Client: The target is a BrnT family toxin: MKFEWDENKRRANIRKHGVDFVDAASIFDGDVVVILDDRFEYGEARYIAFGLLRGKSIKVIVVAYTERGGNVRIISARKALKHEESFYFEQIAD

The starting nanobody, numbered sequentially like the target, is: EVQLVESGGGLVQPGRSLTLSCAASGFTVSSEFMGWYRQAPGKQRELVAAILGELTSYADSVKGRFTISRDNAKNSIYLQMNSLRPEDTALYYCAAHSLDTETYYWGQGTQVTVSS

Here is the predicted structure of the unmutated complex.
């Protein structure tokens, strides 16, 4: 799985949300919950992924992305809200 | 303008069933985080069931008895409540949460009363 992003957006995302896209990409190596985000009409599919970001503390993050030429193009990444965390853990529990 | 309108509440005997409906306008239900919350007198509002895309989740107290579903053609979600118990008595709210703005939208609620 190959990743890409706009470097200016990566820097802005760190300032706004405290999440680096480099670190956010790592959630795709674990258990992810993905949904299609059909609210945007841009001519390309947009997705929302929930996954675990490991670091100094483990946290659930929400990553918006598109698929481009077989690559994952990360648009934004943020910490999940409490109810989003609960939803994520429910999905990955058997 | 986003609006959520609940219906289907009422007075029922224990062990019976009810179906709640939530009609949405001003957005499309297929891609939003949506759920049913309930609040009994003197208690905090709690999430009962949620749906996002094809995925669902339930509070432990209702698993196996309640089912959330979506009908995209009617732009609606539903809560099928089976084997109702007196402790299910509450005001039930439909809620939607925008994933990119973190904004919540709430309906006015529909009362469910389970009493013998």
């Amino acid at each position: 799985m190959k990743f890409e992003w706009d470097e200016n957006k990566r820097r802005a995302n760190i300032r706004k949300h405290g999440v680096d896209f480099v670190d956010a990409a790592s959630i795709f190596d674990g258990d992810v919950v993905v949904i299609l985000d059909d609210r945007f009409e841009y001519g390309e599919a947009r997705y929302i992924a929930f996954g675990l970001l490991r670091g100094k503390s483990i946290k659930v993050i929400v990553v918006a992305y598109t698929e481009r030429g077989g690559n994952v193009r990360i648009i934004s990444a943020r910490k999940a809200l409490k109810h989003e965390e609960s939803f994520y853990f429910e999905q990955i529990a058997d | 303008e986003v609006q959520l309108v609940e219906s289907g509440g009422g007075l029922v005997q224990p062990g019976r069933s009810l179906t709640l409906s939530c009609a949405a306008s001003g957005f499309t239900v297929s891609s939003e985080f949506m759920g049913w919350y309930r609040q009994a007198p003197g208690k905090q509002r709690e999430l009962v069931a949620a749906i996002l895309g094809e995925l669902t989740s339930y509070a432990d107290s209702v698993k196996g008895r309640f089912t959330i579903s979506r009908d995209n053609a009617k732009n609606s979600i539903y809560l099928q409540m089976n084997s109702l118990r007196p402790e299910d008595t509450a005001l039930y709210y439909c809620a939607a949460h925008s994933l990119d703005t973190e904004t919540y939208y709430w309906g006015q609620g529909t009362q469910v009363t389970v009493s013998s």

Consultant: All structures and outcomes here come from comparing predicted interfaces, not from measurement.

Client: What does the binder change S30E, in CDR1, do?

Consultant: It is predicted to be harmful, so the start remains the reference. Serine hydrogen-bonds to target D38, whereas the glutamate variant has no reliable pose. Two neighboring acids may repel each other.

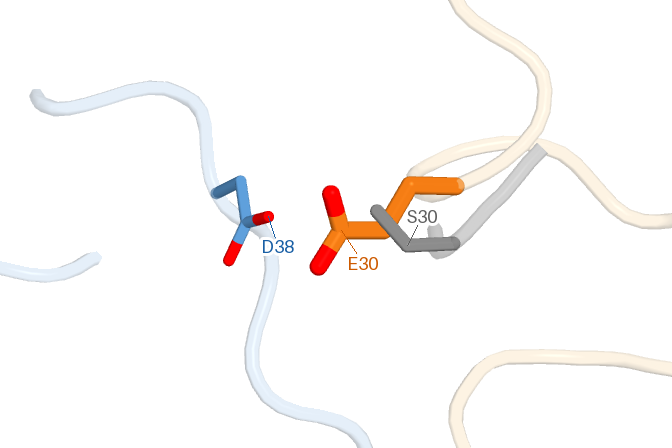
S30E beside target D38, with the old side chain gray, the new one orange and target residues blue. Only one of the repeated predictions is pictured each time, with dashes for its possible hydrogen bonds; the text follows the consensus of the predictions, so the two can differ.

Client: And E32Y, in the same loop?

Consultant: The calculation favors it, and it becomes the reference. Glutamate forms a salt bridge with target R39, which tyrosine only grazes. Elsewhere, binder Y58 gains a backbone hydrogen bond to target E90, so the benefit may be indirect.

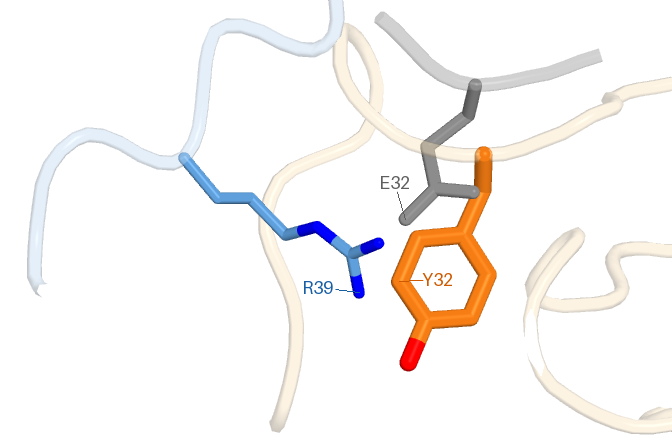
E32Y with target R39.

Client: What about L99D/D100Y in CDR3?

Consultant: The pair is expected to hurt badly. In the reference, L99 rests against target I48 and makes a backbone hydrogen bond to target R78, while D100 pairs with target R39. The variant cannot be placed with confidence. Charge in a hydrophobic spot or the loss of the acid at 100 could each be responsible.

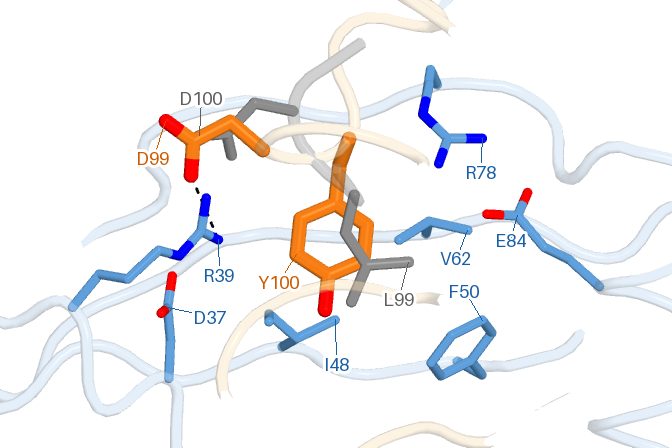
L99D/D100Y among target residues including R39, I48 and R78.

Client: How does T101G, next along CDR3, fare?

Consultant: It is predicted to stabilize the complex and is carried forward. Threonine has no consistent target contact, and glycine just brushes target R78, but the neighbors rearrange. Binder D100 trades its salt bridge with target R39 for a backbone hydrogen bond to R78, and binder E102 gains a salt bridge with target K16. Binder L47 meets target H83, while binder H97 loses its packing there and its hydrogen bond to target E84. Glycine may permit a backbone shape that threonine resists.

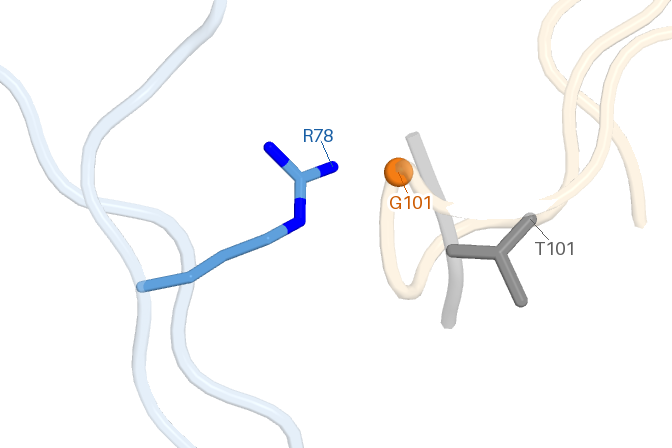
T101G with target R78.

Client: What happens with G53A/H97F, in CDR2 and CDR3?

Consultant: Together they are predicted to be helpful, and both join the reference. Alanine's methyl group lies against target I35, which glycine hardly reaches. H97 contacts target L81 and E84 and hydrogen-bonds to target H83; phenylalanine instead packs against H83. Binder framework residue K63 also gains a salt bridge with target E90. Better nonpolar packing is plausible, but this round cannot divide the credit.

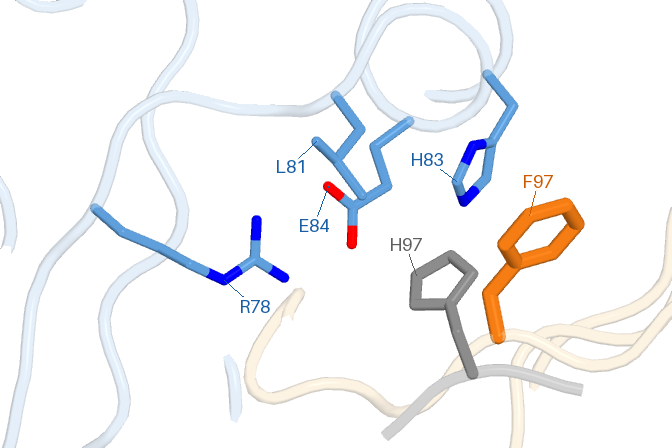
H97F with target R78, L81, H83 and E84.

Client: Suppose threonine returns, with G101T?

Consultant: That is strongly disfavored by the calculation. Glycine sits lightly against target R78 and L81, and with threonine no dependable pose emerges. This fits a loop that needs glycine's flexibility or small size.

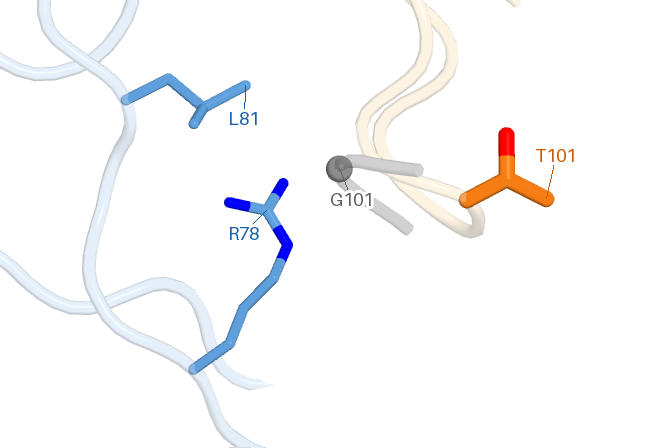
G101T, laid onto the earlier design's pose, with target R78 and L81.

Client: And G101D?

Consultant: It is predicted to destabilize the complex greatly. Aspartate finds no lasting partner. Binder L99 and D100 lose their backbone hydrogen bonds to target R78, and binder E102 loses target K16. New contacts, including D100's salt bridge with target R39, apparently fail to compensate.

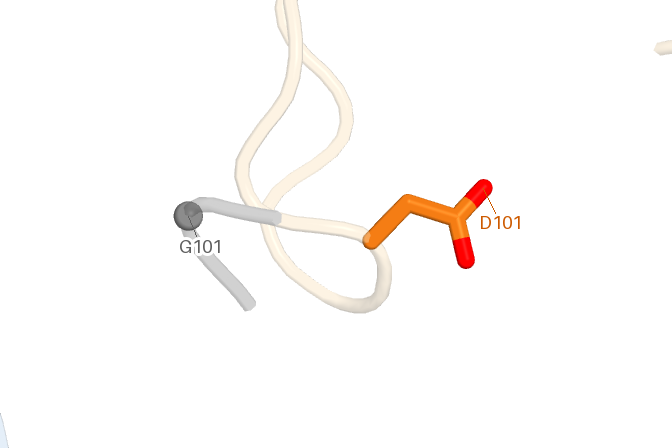
G101D, with the old binder laid onto the new pose.

Client: What about L55G/F97Y, in CDR2 and CDR3?

Consultant: It is predicted to be very harmful. Leucine packs against target F87 and Q91, which glycine scarcely touches, while tyrosine keeps the contact of F97 with target H83. Lost leucine packing is the visible suspect, though the added hydroxyl could also cost something.

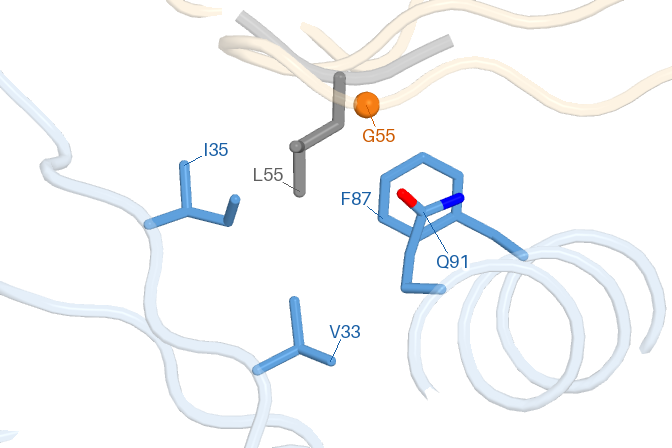
L55G with target V33, I35, F87 and Q91.

Client: How does L99W in CDR3 compare?

Consultant: The calculation heavily disfavors it. Tryptophan retains leucine's backbone hydrogen bond to target R78 and adds packing against target R39, I48 and F50. Those contacts do not explain the decline, although the large ring may fit only with strain.

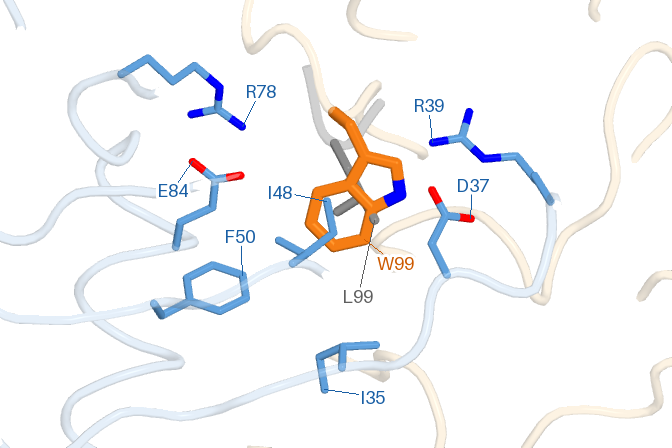
L99W among target residues including R39, I48, F50 and R78.

Client: And L52F in CDR2?

Consultant: It is expected to hurt a great deal. Both side chains meet the hydrophobic patch of target I35, F50 and F87, so the partners offer no explanation. Perhaps branched leucine matches the surface better than a flat ring.

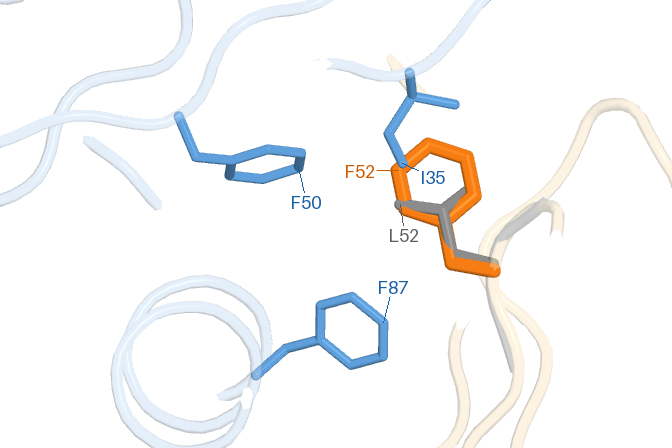
L52F with target I35, F50 and F87.

Client: What does L55Y/G101S do across CDR2 and CDR3?

Consultant: It is predicted to destabilize the complex severely. Tyrosine keeps leucine's contacts with target F87 and Q91 and adds target V33 and I35. Serine loses glycine's light touch on the target, and the bonds from binder D100 to target R78 and binder E102 to target K16 vanish, despite gains at binder S30 and F97. The resemblance to G101D suggests serine contributes, but tyrosine may too.

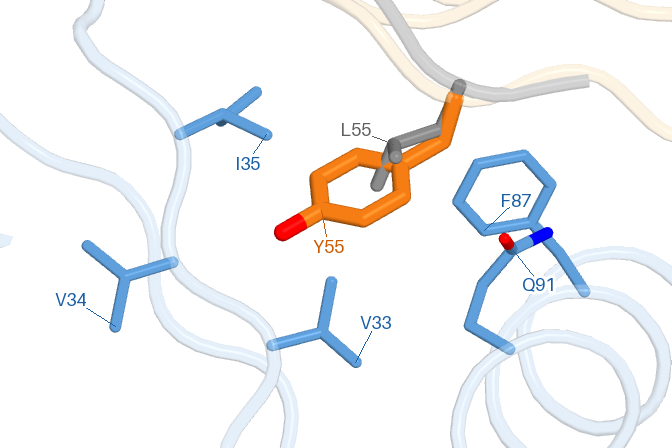
L55Y with target V33, V34, I35, F87 and Q91.

Client: What about F33K in CDR1?

Consultant: It is predicted to be highly harmful. Phenylalanine nestles against target H83 and F87, while the lysine variant's placement is uncertain. A flexible, charged chain probably cannot replace a ring against these aromatic helix residues.

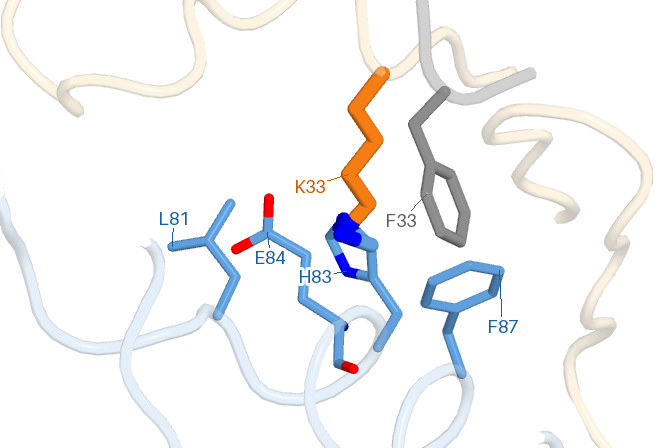
F33K with target L81, H83, E84 and F87.

Client: And L52F/L99E, in CDR2 and CDR3?

Consultant: The pair is sharply disfavored. The reference has L52 on target I35, F50 and F87 and a backbone hydrogen bond from L99 to target R78; the variant yields no trustworthy pose. L52F is already very harmful alone in the predictions, so glutamate's share is unclear.

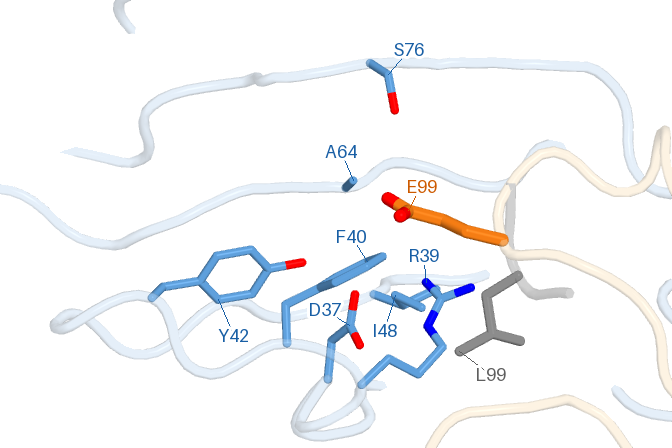
L99E among target residues including D37, R39 and I48.

Client: How does Y104D, at the end of CDR3, fare?

Consultant: It is expected to help, and it enters the reference. Neither the tyrosine nor the aspartate touches the target consistently, so the contacts leave this gain unexplained.

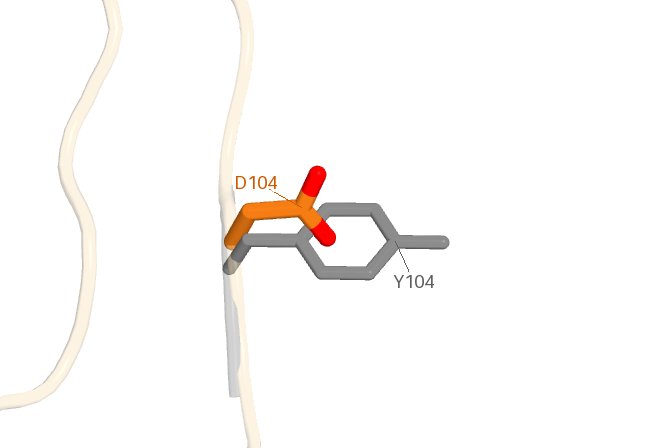
Close-up of Y104D.

Client: What about F97L in that loop?

Consultant: It is expected to hurt substantially. Leucine still meets target H83, and binder Y32 gains packing against target R39, but binder D100 loses its backbone hydrogen bond to target R78. Phenylalanine's particular shape may help position the loop.

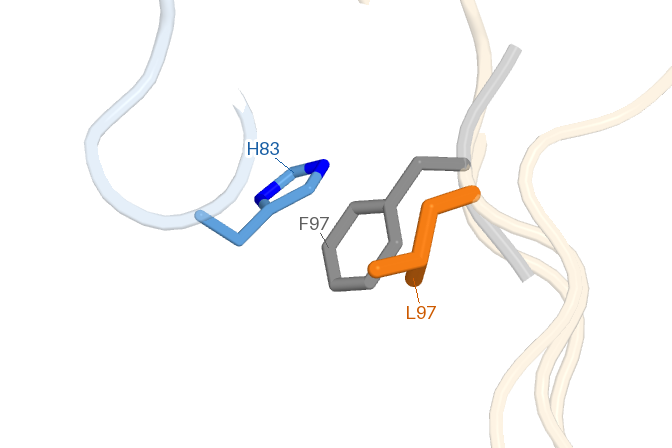
F97L with target H83.

Client: And A53Y in CDR2?

Consultant: The calculation disfavors it, so alanine stays. Tyrosine preserves the contact with target I35 and adds a hydrogen bond to the backbone of target L36. The contacts show no cause, though accommodating the ring may cost more than that bond returns.

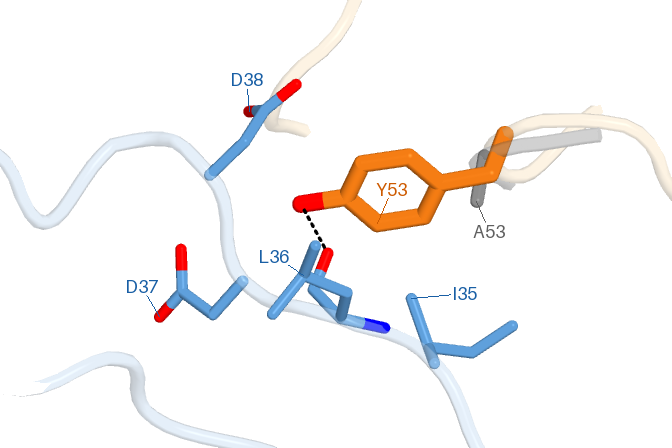
A53Y with target I35, L36, D37 and D38.

Client: What does S30G do in CDR1?

Consultant: It is predicted to be harmless but no real improvement, and the reference keeps serine. Both residues only skim target D38, which suggests the hydroxyl matters little in this design.

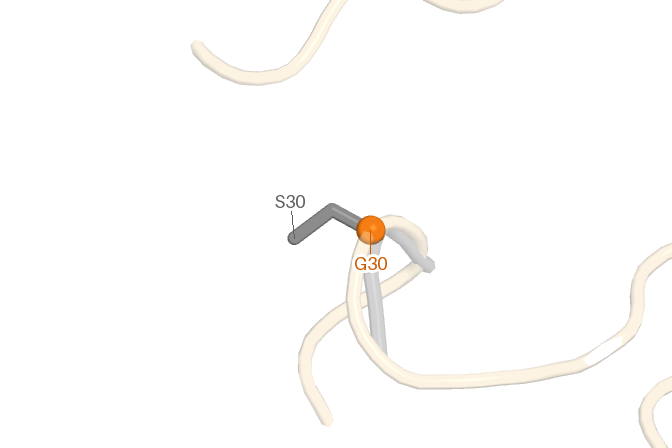
Close-up of S30G.

Client: And F97P in CDR3?

Consultant: It is predicted to destabilize the complex markedly. The binder shifts, and packing against target H83 gives way to a backbone hydrogen bond with target R39. Binder V2 and F27 reach target F40, and F27 also meets R39, but binder S31, F33 and A53 lose target R39, F87 and I35, respectively. Proline removes the aromatic ring and restricts the backbone, which may reshape CDR3.

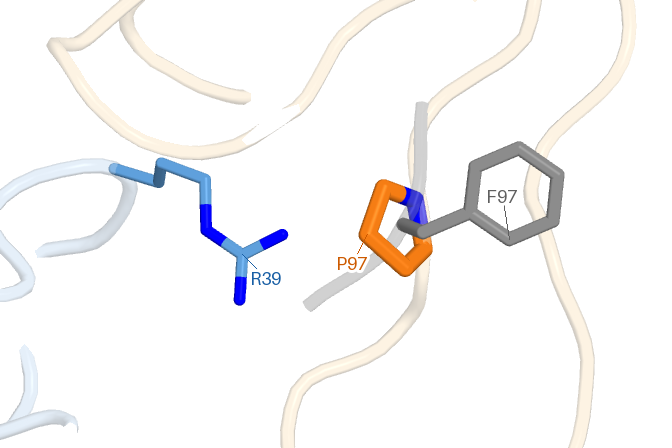
F97P with target R39, the old binder laid onto the new pose.

Client: Which design comes out best overall?

Consultant: The one carrying E32Y/G53A/H97F/T101G/Y104D, which is strongly favored over the start and has a confidently predicted interface. Its sequence is: EVQLVESGGGLVQPGRSLTLSCAASGFTVSSYFMGWYRQAPGKQRELVAAILAELTSYADSVKGRFTISRDNAKNSIYLQMNSLRPEDTALYYCAAFSLDGETDYWGQGTQVTVSS

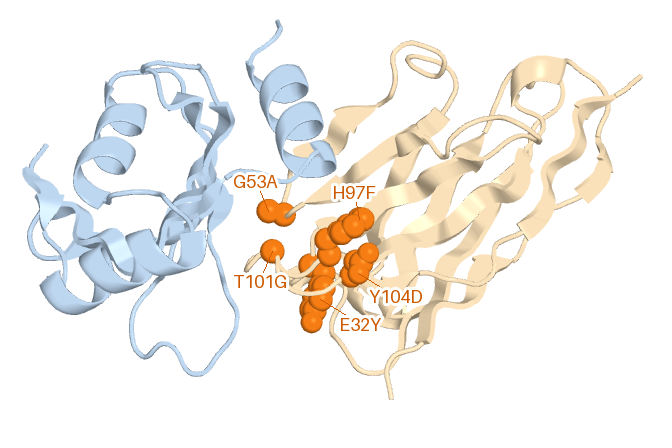
The whole final complex, with the target pale blue, the binder pale orange and side chains that differ from the start as orange spheres.

Client: What does this target want from a binder?

Consultant: The predictions favor closely fitted nonpolar side chains against its helix and neighboring strands. That means phenylalanine at binder 33 and 97 against target H83, with F33 also covering target F87. It also means leucine at 52 on target I35, F50 and F87, leucine at 55 on target F87 and Q91, and a small alanine at 53 beside target I35.

Around that core, the favored design makes backbone hydrogen bonds from binder T56 to target Q91 and from binder L99 and D100 to target R78. Salt bridges join binder K63 to target E90 and binder E102 to target K16. Glycine at binder 101 appears to support this CDR3 arrangement. Binder Y32 and D104 are also preferred, for less clear reasons.

The predictions argue against threonine or aspartate at binder 101, larger aromatic rings at 52, 53 or 99, lysine at 33, glutamate at 30, and leucine or proline at 97. They appear to reward fit and loop shape more than added contacts.